The binder covers a face of β-sheet on an SRPBCC family protein from Levilactobacillus brevis, where hydrophobic side chains lie among threonines and glutamines. It is a nanobody, and meets this surface with all three binding loops (CDRs) and part of its framework. The structures here are modeled, so every effect on binding should be read as a prediction.

Target sequence: MTDQKLFINTVLIPADATRVHATLTNPQNLLKWVPEITAVDPETNVFVITRTRAAINQHEVLTVTSNATTVTYTSREGRLPYQLVFTIVGQASQTLLQETLFVPRNTGLPLTLLSPIAKHALKQNLEMLAILLRRPAMPD

Starting nanobody: EVQLVESGGGLVQPGRSLTLSCAASGFNISDNIMGWYRQAPGKQRELVAAITEDTTLYADSVKGRFTISRDNAKNSIYLQMNSLRPEDTALYYCAANDVYPRVWYWGQGTQVTVSS

The predicted pose of the binder on its target:
């Protein structure tokens, strides 16, 4: 098997699971809670992501799949291909969101050094998501 | 083969306590979401509590009365249910999320009945 679990993050979000799921299944929302993302360009069945920081994946192609309790981001064409799996467990007032990152084995990157940095950065982004969703949903 | 086996259910009077146990096999609980769900007759299955390595979540109806915990060495989770009420009567299921291959596993359930 070509992928390995690199780390897990969790966050409690003060919103119902349906709202969390809907937010995650639309990658345009990444612009609202992931500060390093500057563009999310939809194409047929994929999204082209651009980041401004010295990120491992400054450019990548994202596919989104989901079921009732998960949303999966599958990233290709960046320096580090990955799957980011969001598992959503919730009730009306709160949602527990688990974020699990899978990466290929033998990436050519120093994963021992990069993993704690990426884990921390992604955790900060989850905390921004929790702040975003603390507010009631607003129609566009 | 993944198995989740619940135990500890029974008939109790209102205001009393029970402890439910769930032993997992074929699956390591430490990396995944574990939880307790319940289903009363004629109702949909609902979340009671969930636990990860560092986080817990409770249904509003059980906060302050129920406590979820885990023992990684025994590959088990527990539900301490205090101050039981008749509306807690349900079949209680242990549940586990395995991120790869993105599936939920369920036990067969243990009955909790709270009645005078």

Numbering is sequential along each chain, with no antibody scheme applied. Each variant is made from the incumbent, the best design so far.

## Variant 1

Ile33 to Phe in CDR1, with Arg102 to Lys in CDR3, gives a large predicted loss. Originally, Ile33 rests against target Thr87, Val89, Leu96 and Gln98, while Arg102 hydrogen-bonds to target Thr72 and touches Val85. The variant cannot be placed reliably, so its contacts offer no explanation. The starting design stays.

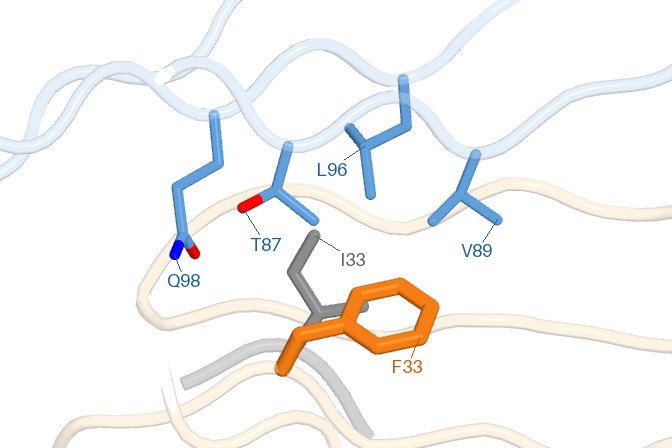
Ile33 to Phe, with the old side chain gray, the new one orange, and target Thr87, Val89, Leu96 and Gln98 blue. These views use one predicted model apiece and draw its polar contacts as dashes; a bond that most other predictions lack is treated as absent in the text.

## Variant 2

With Thr55 to Ile in CDR2 and Trp104 to Phe in CDR3, predicted affinity decreases. Ile55 still touches target Thr10 but cannot hydrogen-bond to it, and trades target Leu12 for Val11. Phe104 loses the tryptophan's hydrogen bond to target Thr69 and its contact with Val89. Both edits remove a hydrogen-bond donor, and either could be responsible. Neither is kept.

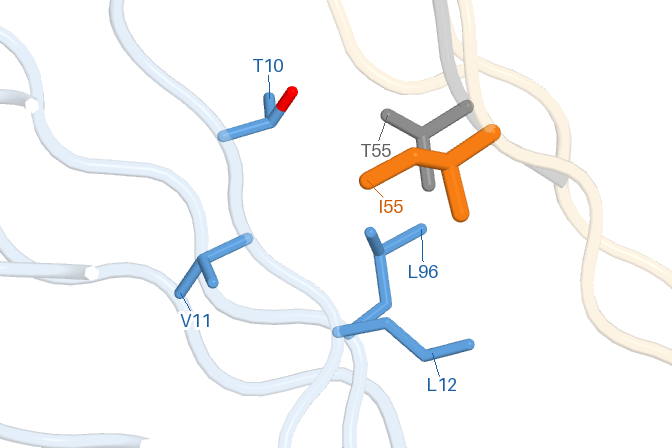
Thr55 to Ile beside target Thr10, Val11, Leu12 and Leu96.

## Variant 3

Ile33 to Val and Arg102 to Ser bring a predicted gain. Of the isoleucine's target partners, the shorter Val33 retains only Gln98. Ser102 hydrogen-bonds to target Thr70, where arginine reached Thr72. Binder Asn97 and Tyr100 also gain hydrogen bonds to target Thr87 and Gln83, respectively, so the smaller side chains may let CDR3 settle better. This becomes the incumbent.

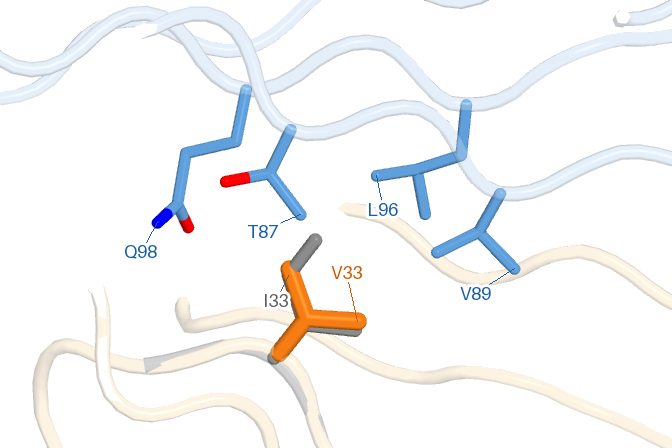
Ile33 to Val with target Thr87, Val89, Leu96 and Gln98.

## Variant 4

For Thr55 to Val with Pro101 to Lys in CDR3, the predicted effect is positive. Valine, shaped like threonine but nonpolar, keeps the contacts with target Thr10, Leu12 and Leu96, and may suit those leucines better. Neither residue at binder position 101 steadily touches the target. Binder Asp31 gains a backbone hydrogen bond to target Gln98, although the bonds to target Gln83 and Thr70 disappear. Both edits carry forward, their contributions unresolved.

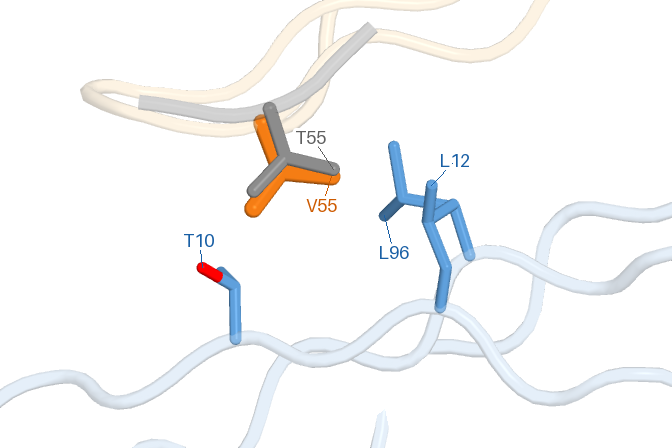
Thr55 to Val among target Thr10, Leu12 and Leu96.

## Variant 5

Val33 to Pro and Thr52 to Leu in CDR2 decrease predicted affinity sharply. In the incumbent, Val33 meets target Thr87, Leu96 and Gln98, and Thr52 meets target Thr10 and Leu96. No dependable binding geometry emerges for the variant. Proline may distort the backbone, or leucine may crowd the sheet. Both are dropped.

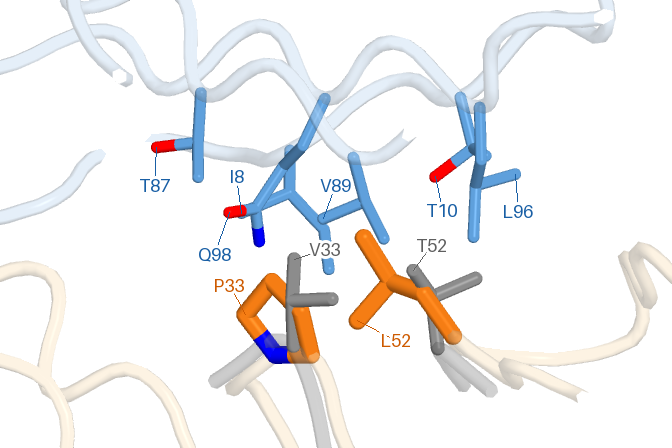
Val33 to Pro and Thr52 to Leu near target Thr10, Thr87, Leu96 and Gln98.

## Variant 6

Pairing Val33 to Phe with Tyr58 to Val in CDR2 has a negative predicted effect. Phe33 adds contact with target Val89, but Val58 only grazes target Gln91, where tyrosine made a backbone hydrogen bond. Binder Asp54 and Asn97 lose their bonds to target Thr10 and Thr87, while binder Thr52 gains one to target Gln98. The extra contacts apparently do not repay the losses, and the incumbent holds.

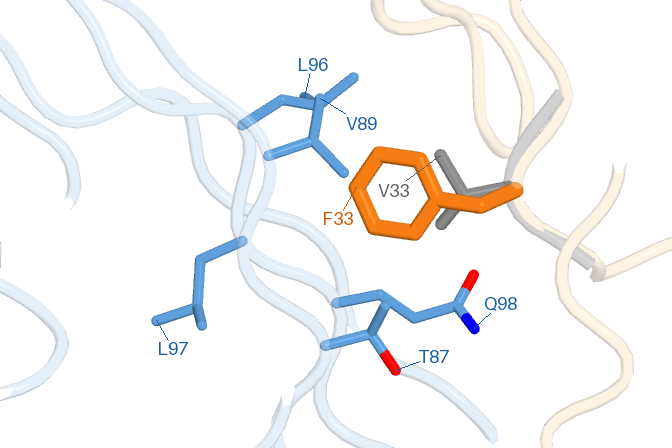
Val33 to Phe alongside target Thr87, Val89, Leu96 and Gln98.

## Variant 7

Ile51 to Pro in CDR2 and Ser102 to Leu produce a large predicted loss. Ile51 only brushes target Leu96, and proline makes no stable contact. Leu102 forms a backbone hydrogen bond to target Asn67, which serine scarcely reached. Meanwhile, CDR1 loses contacts with target Ile8, Leu96 and Gln98. Proline may disturb the structure supporting the loops. Neither edit is retained.

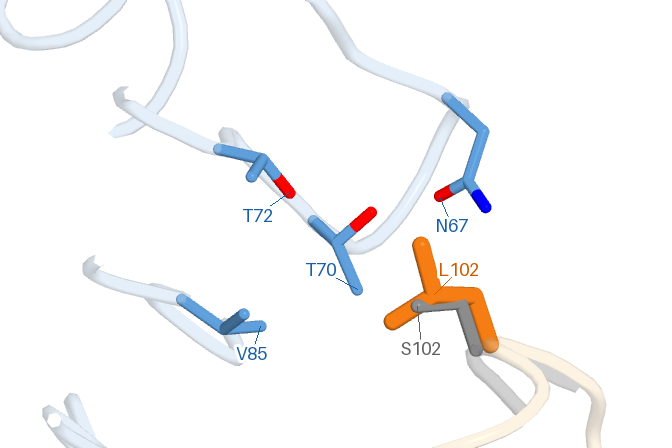
Ser102 to Leu with target Asn67, Thr70, Thr72 and Val85.

## Variant 8

When Val33 to Ile accompanies Tyr100 to Pro in CDR3, predicted affinity decreases. The restored isoleucine reaches target Val89 again, and proline keeps the tyrosine's contact with target Phe102. However, binder Asp31 and Asn97 lose their hydrogen bonds to target Gln98 and Thr87, which may outweigh the added packing. The incumbent is unchanged.

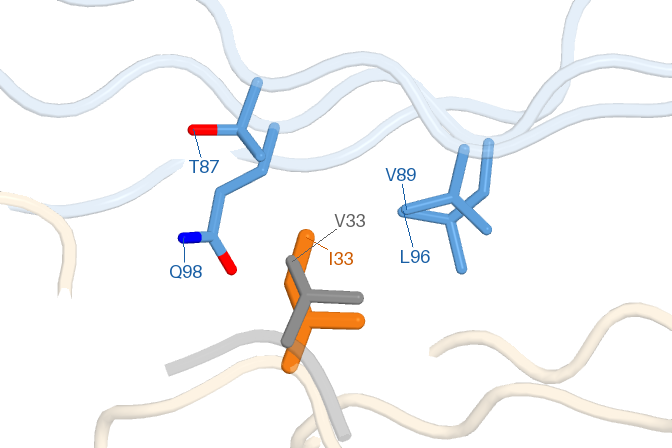
Val33 to Ile beside target Thr87, Val89, Leu96 and Gln98.

## Variant 9

Val33 to Ser plus Ile51 to Phe has a strongly negative predicted effect. Serine hydrogen-bonds to target Gln98 but gives up the valine's packing against Thr87 and Leu96. Phe51, like isoleucine, hardly meets target Leu96, and binder Thr52 loses hold of that residue. Poorer coverage of the leucine, or strain from the buried bulk phenylalanine might add, could explain the result. The pair is discarded.

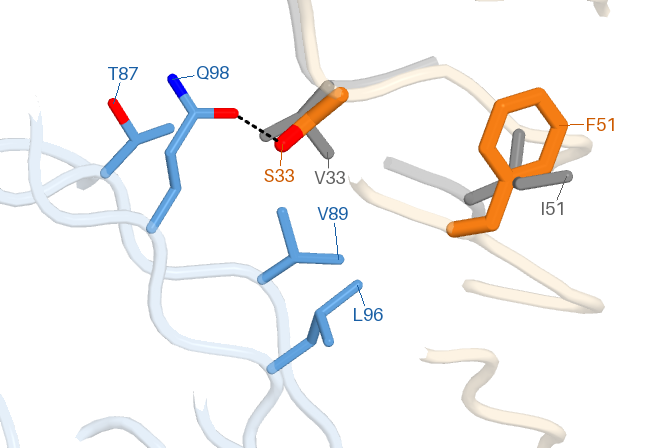
Val33 to Ser and Ile51 to Phe with target Thr87, Val89, Leu96 and Gln98.

## Variant 10

Leu57 to Thr and Ala59 to Leu, both in CDR2, lead to a steep predicted loss. Leu57 lies against target Leu12, Gln94 and Leu96. Threonine keeps Leu96 and hydrogen-bonds to Gln94, but no longer reaches Leu12. Binder Leu59 meets target Gln91 more fully than alanine did. Reduced hydrophobic contact at position 57 is a plausible cost, and the incumbent stands.

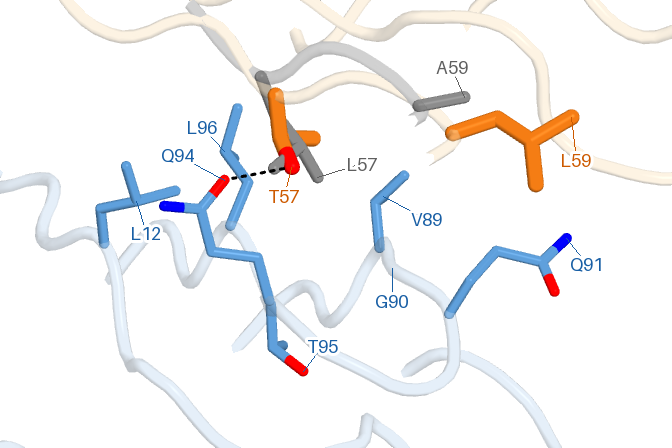
Leu57 to Thr and Ala59 to Leu near target Leu12, Gln91, Gln94 and Leu96.

## Variant 11

With Val33 to Tyr and Val99 to Asn in CDR3, predicted affinity decreases greatly. Val99 sits on a largely nonpolar patch formed by target Val85, Thr100 and Phe102. An amide may suit that patch poorly, and tyrosine may be too bulky near target Leu96, but the modeled complex is too uncertain to show either. Both edits are set aside.

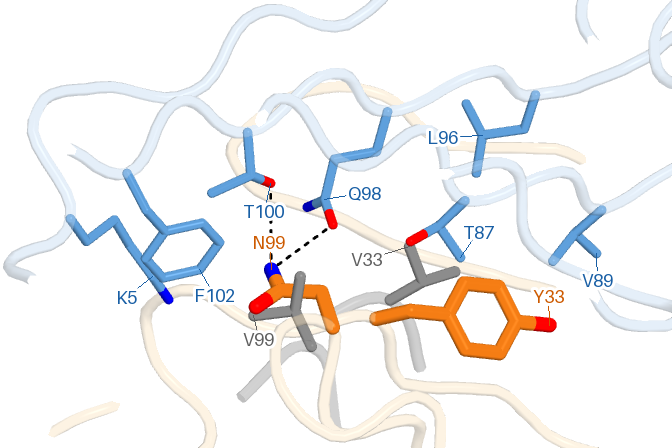
Val99 to Asn and Val33 to Tyr with target Leu96, Gln98, Thr100 and Phe102.

## Variant 12

Ile51 to Trp and Leu57 to Lys give a large predicted loss. Lysine puts a charge where leucine met target Leu12 and Leu96, and tryptophan enlarges a residue with little target contact. Either could be disruptive, though there is no trustworthy placement from which to read new contacts. The incumbent remains.

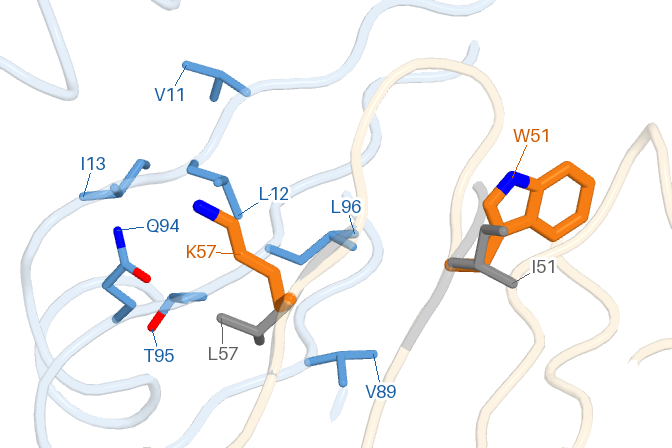
Leu57 to Lys and Ile51 to Trp, laid onto the incumbent's pose, near target Leu12, Gln94 and Leu96.

## Variant 13

For Leu57 to His with Tyr58 to Ser, the predicted effect is strongly negative. Histidine brings a polar ring to the position facing target Leu12 and Leu96, while serine replaces the residue that made a backbone hydrogen bond with target Gln91. How this variant would sit is unresolved, so the cause is open. It is not carried forward.

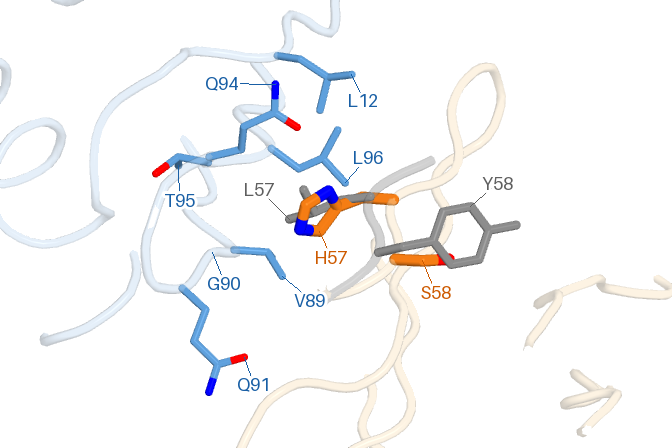
Leu57 to His and Tyr58 to Ser beside target Leu12, Gln91, Gln94 and Leu96.

## Variant 14

Combining Ile51 to Trp with Val99 to Tyr decreases predicted affinity sharply. Position 51 still only skims target Leu96. Tyr99 keeps target Thr100 and Phe102, leaves Val85, reaches Ile8 and hydrogen-bonds to Lys5. Binder Asp31, Val33 and Asp54 lose interactions with target Lys5, Thr87 and Thr10, respectively, suggesting that the added bulk displaces neighbors. Neither edit is kept.

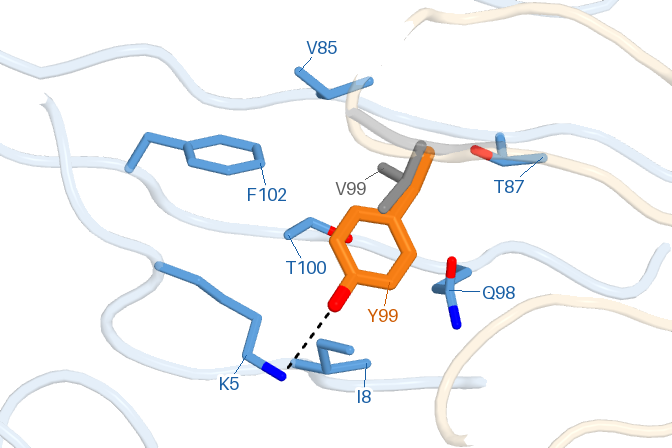
Val99 to Tyr among target Lys5, Ile8, Val85, Thr100 and Phe102.

## Variant 15

Thr52 to Ser and Val99 to Ala yield a predicted gain. Ser52 preserves contact with target Thr10 and Leu96 and adds hydrogen bonds to Thr10 and Gln98. Ala99 still covers target Val85, Thr100 and Phe102. Binder Glu53 now touches target Ile8 and bonds to the backbone and side chain of Thr10. Losses include binder Asp31's salt bridge with target Lys5 and binder Asp54's bond to target Thr10. Trimming the side chains may allow CDR2 a closer fit. Both edits are kept.

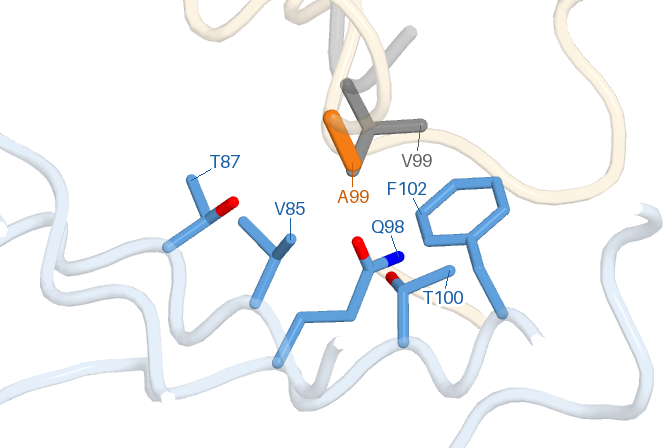
Val99 to Ala with target Val85, Thr100 and Phe102.

## The resulting design

Variant 15 is the best overall, with a large predicted gain over the start. It carries Ile33 to Val, Thr52 to Ser, Thr55 to Val, Val99 to Ala, Pro101 to Lys and Arg102 to Ser, and its interface is modeled with confidence.

Final sequence: EVQLVESGGGLVQPGRSLTLSCAASGFNISDNVMGWYRQAPGKQRELVAAISEDVTLYADSVKGRFTISRDNAKNSIYLQMNSLRPEDTALYYCAANDAYKSVWYWGQGTQVTVSS

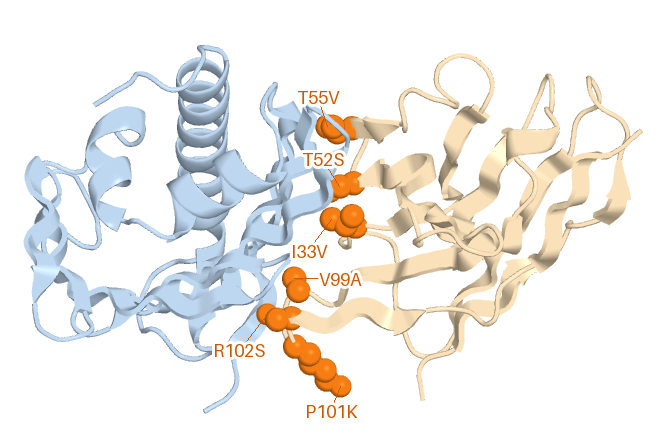
The final complex, with the target pale blue, the binder pale orange and side chains that differ from the start as orange spheres.

Because every variant pairs two edits, preferences at single positions are inferences. The predictions favor aliphatic side chains around target Leu96 and Leu12: valine at binder positions 33 and 55, and leucine at 57. Alanine at binder position 99 appears sufficient for the patch around target Val85 and Phe102, with binder Tyr100 alongside.

Around these contacts, the predictions favor polar partners for the target's threonines and glutamines. Binder Ser52 and Glu53 engage target Thr10, and Glu53 also forms a salt bridge with target Lys119. Binder Asp31 and Ser52 bond to target Gln98, binder Asn97 to target Thr87, and binder Trp104 to target Thr69. A small serine fits at binder position 102.

On the binder, the predictions argue against polar or charged replacements for Leu57, proline or aromatic rings in place of Ile51, and asparagine or tyrosine at 99. At position 33, larger residues, serine and proline all accompany predicted losses. Overall, they favor compact side chains that cover the sheet's hydrophobic patches while leaving room for neighboring hydrogen bonds.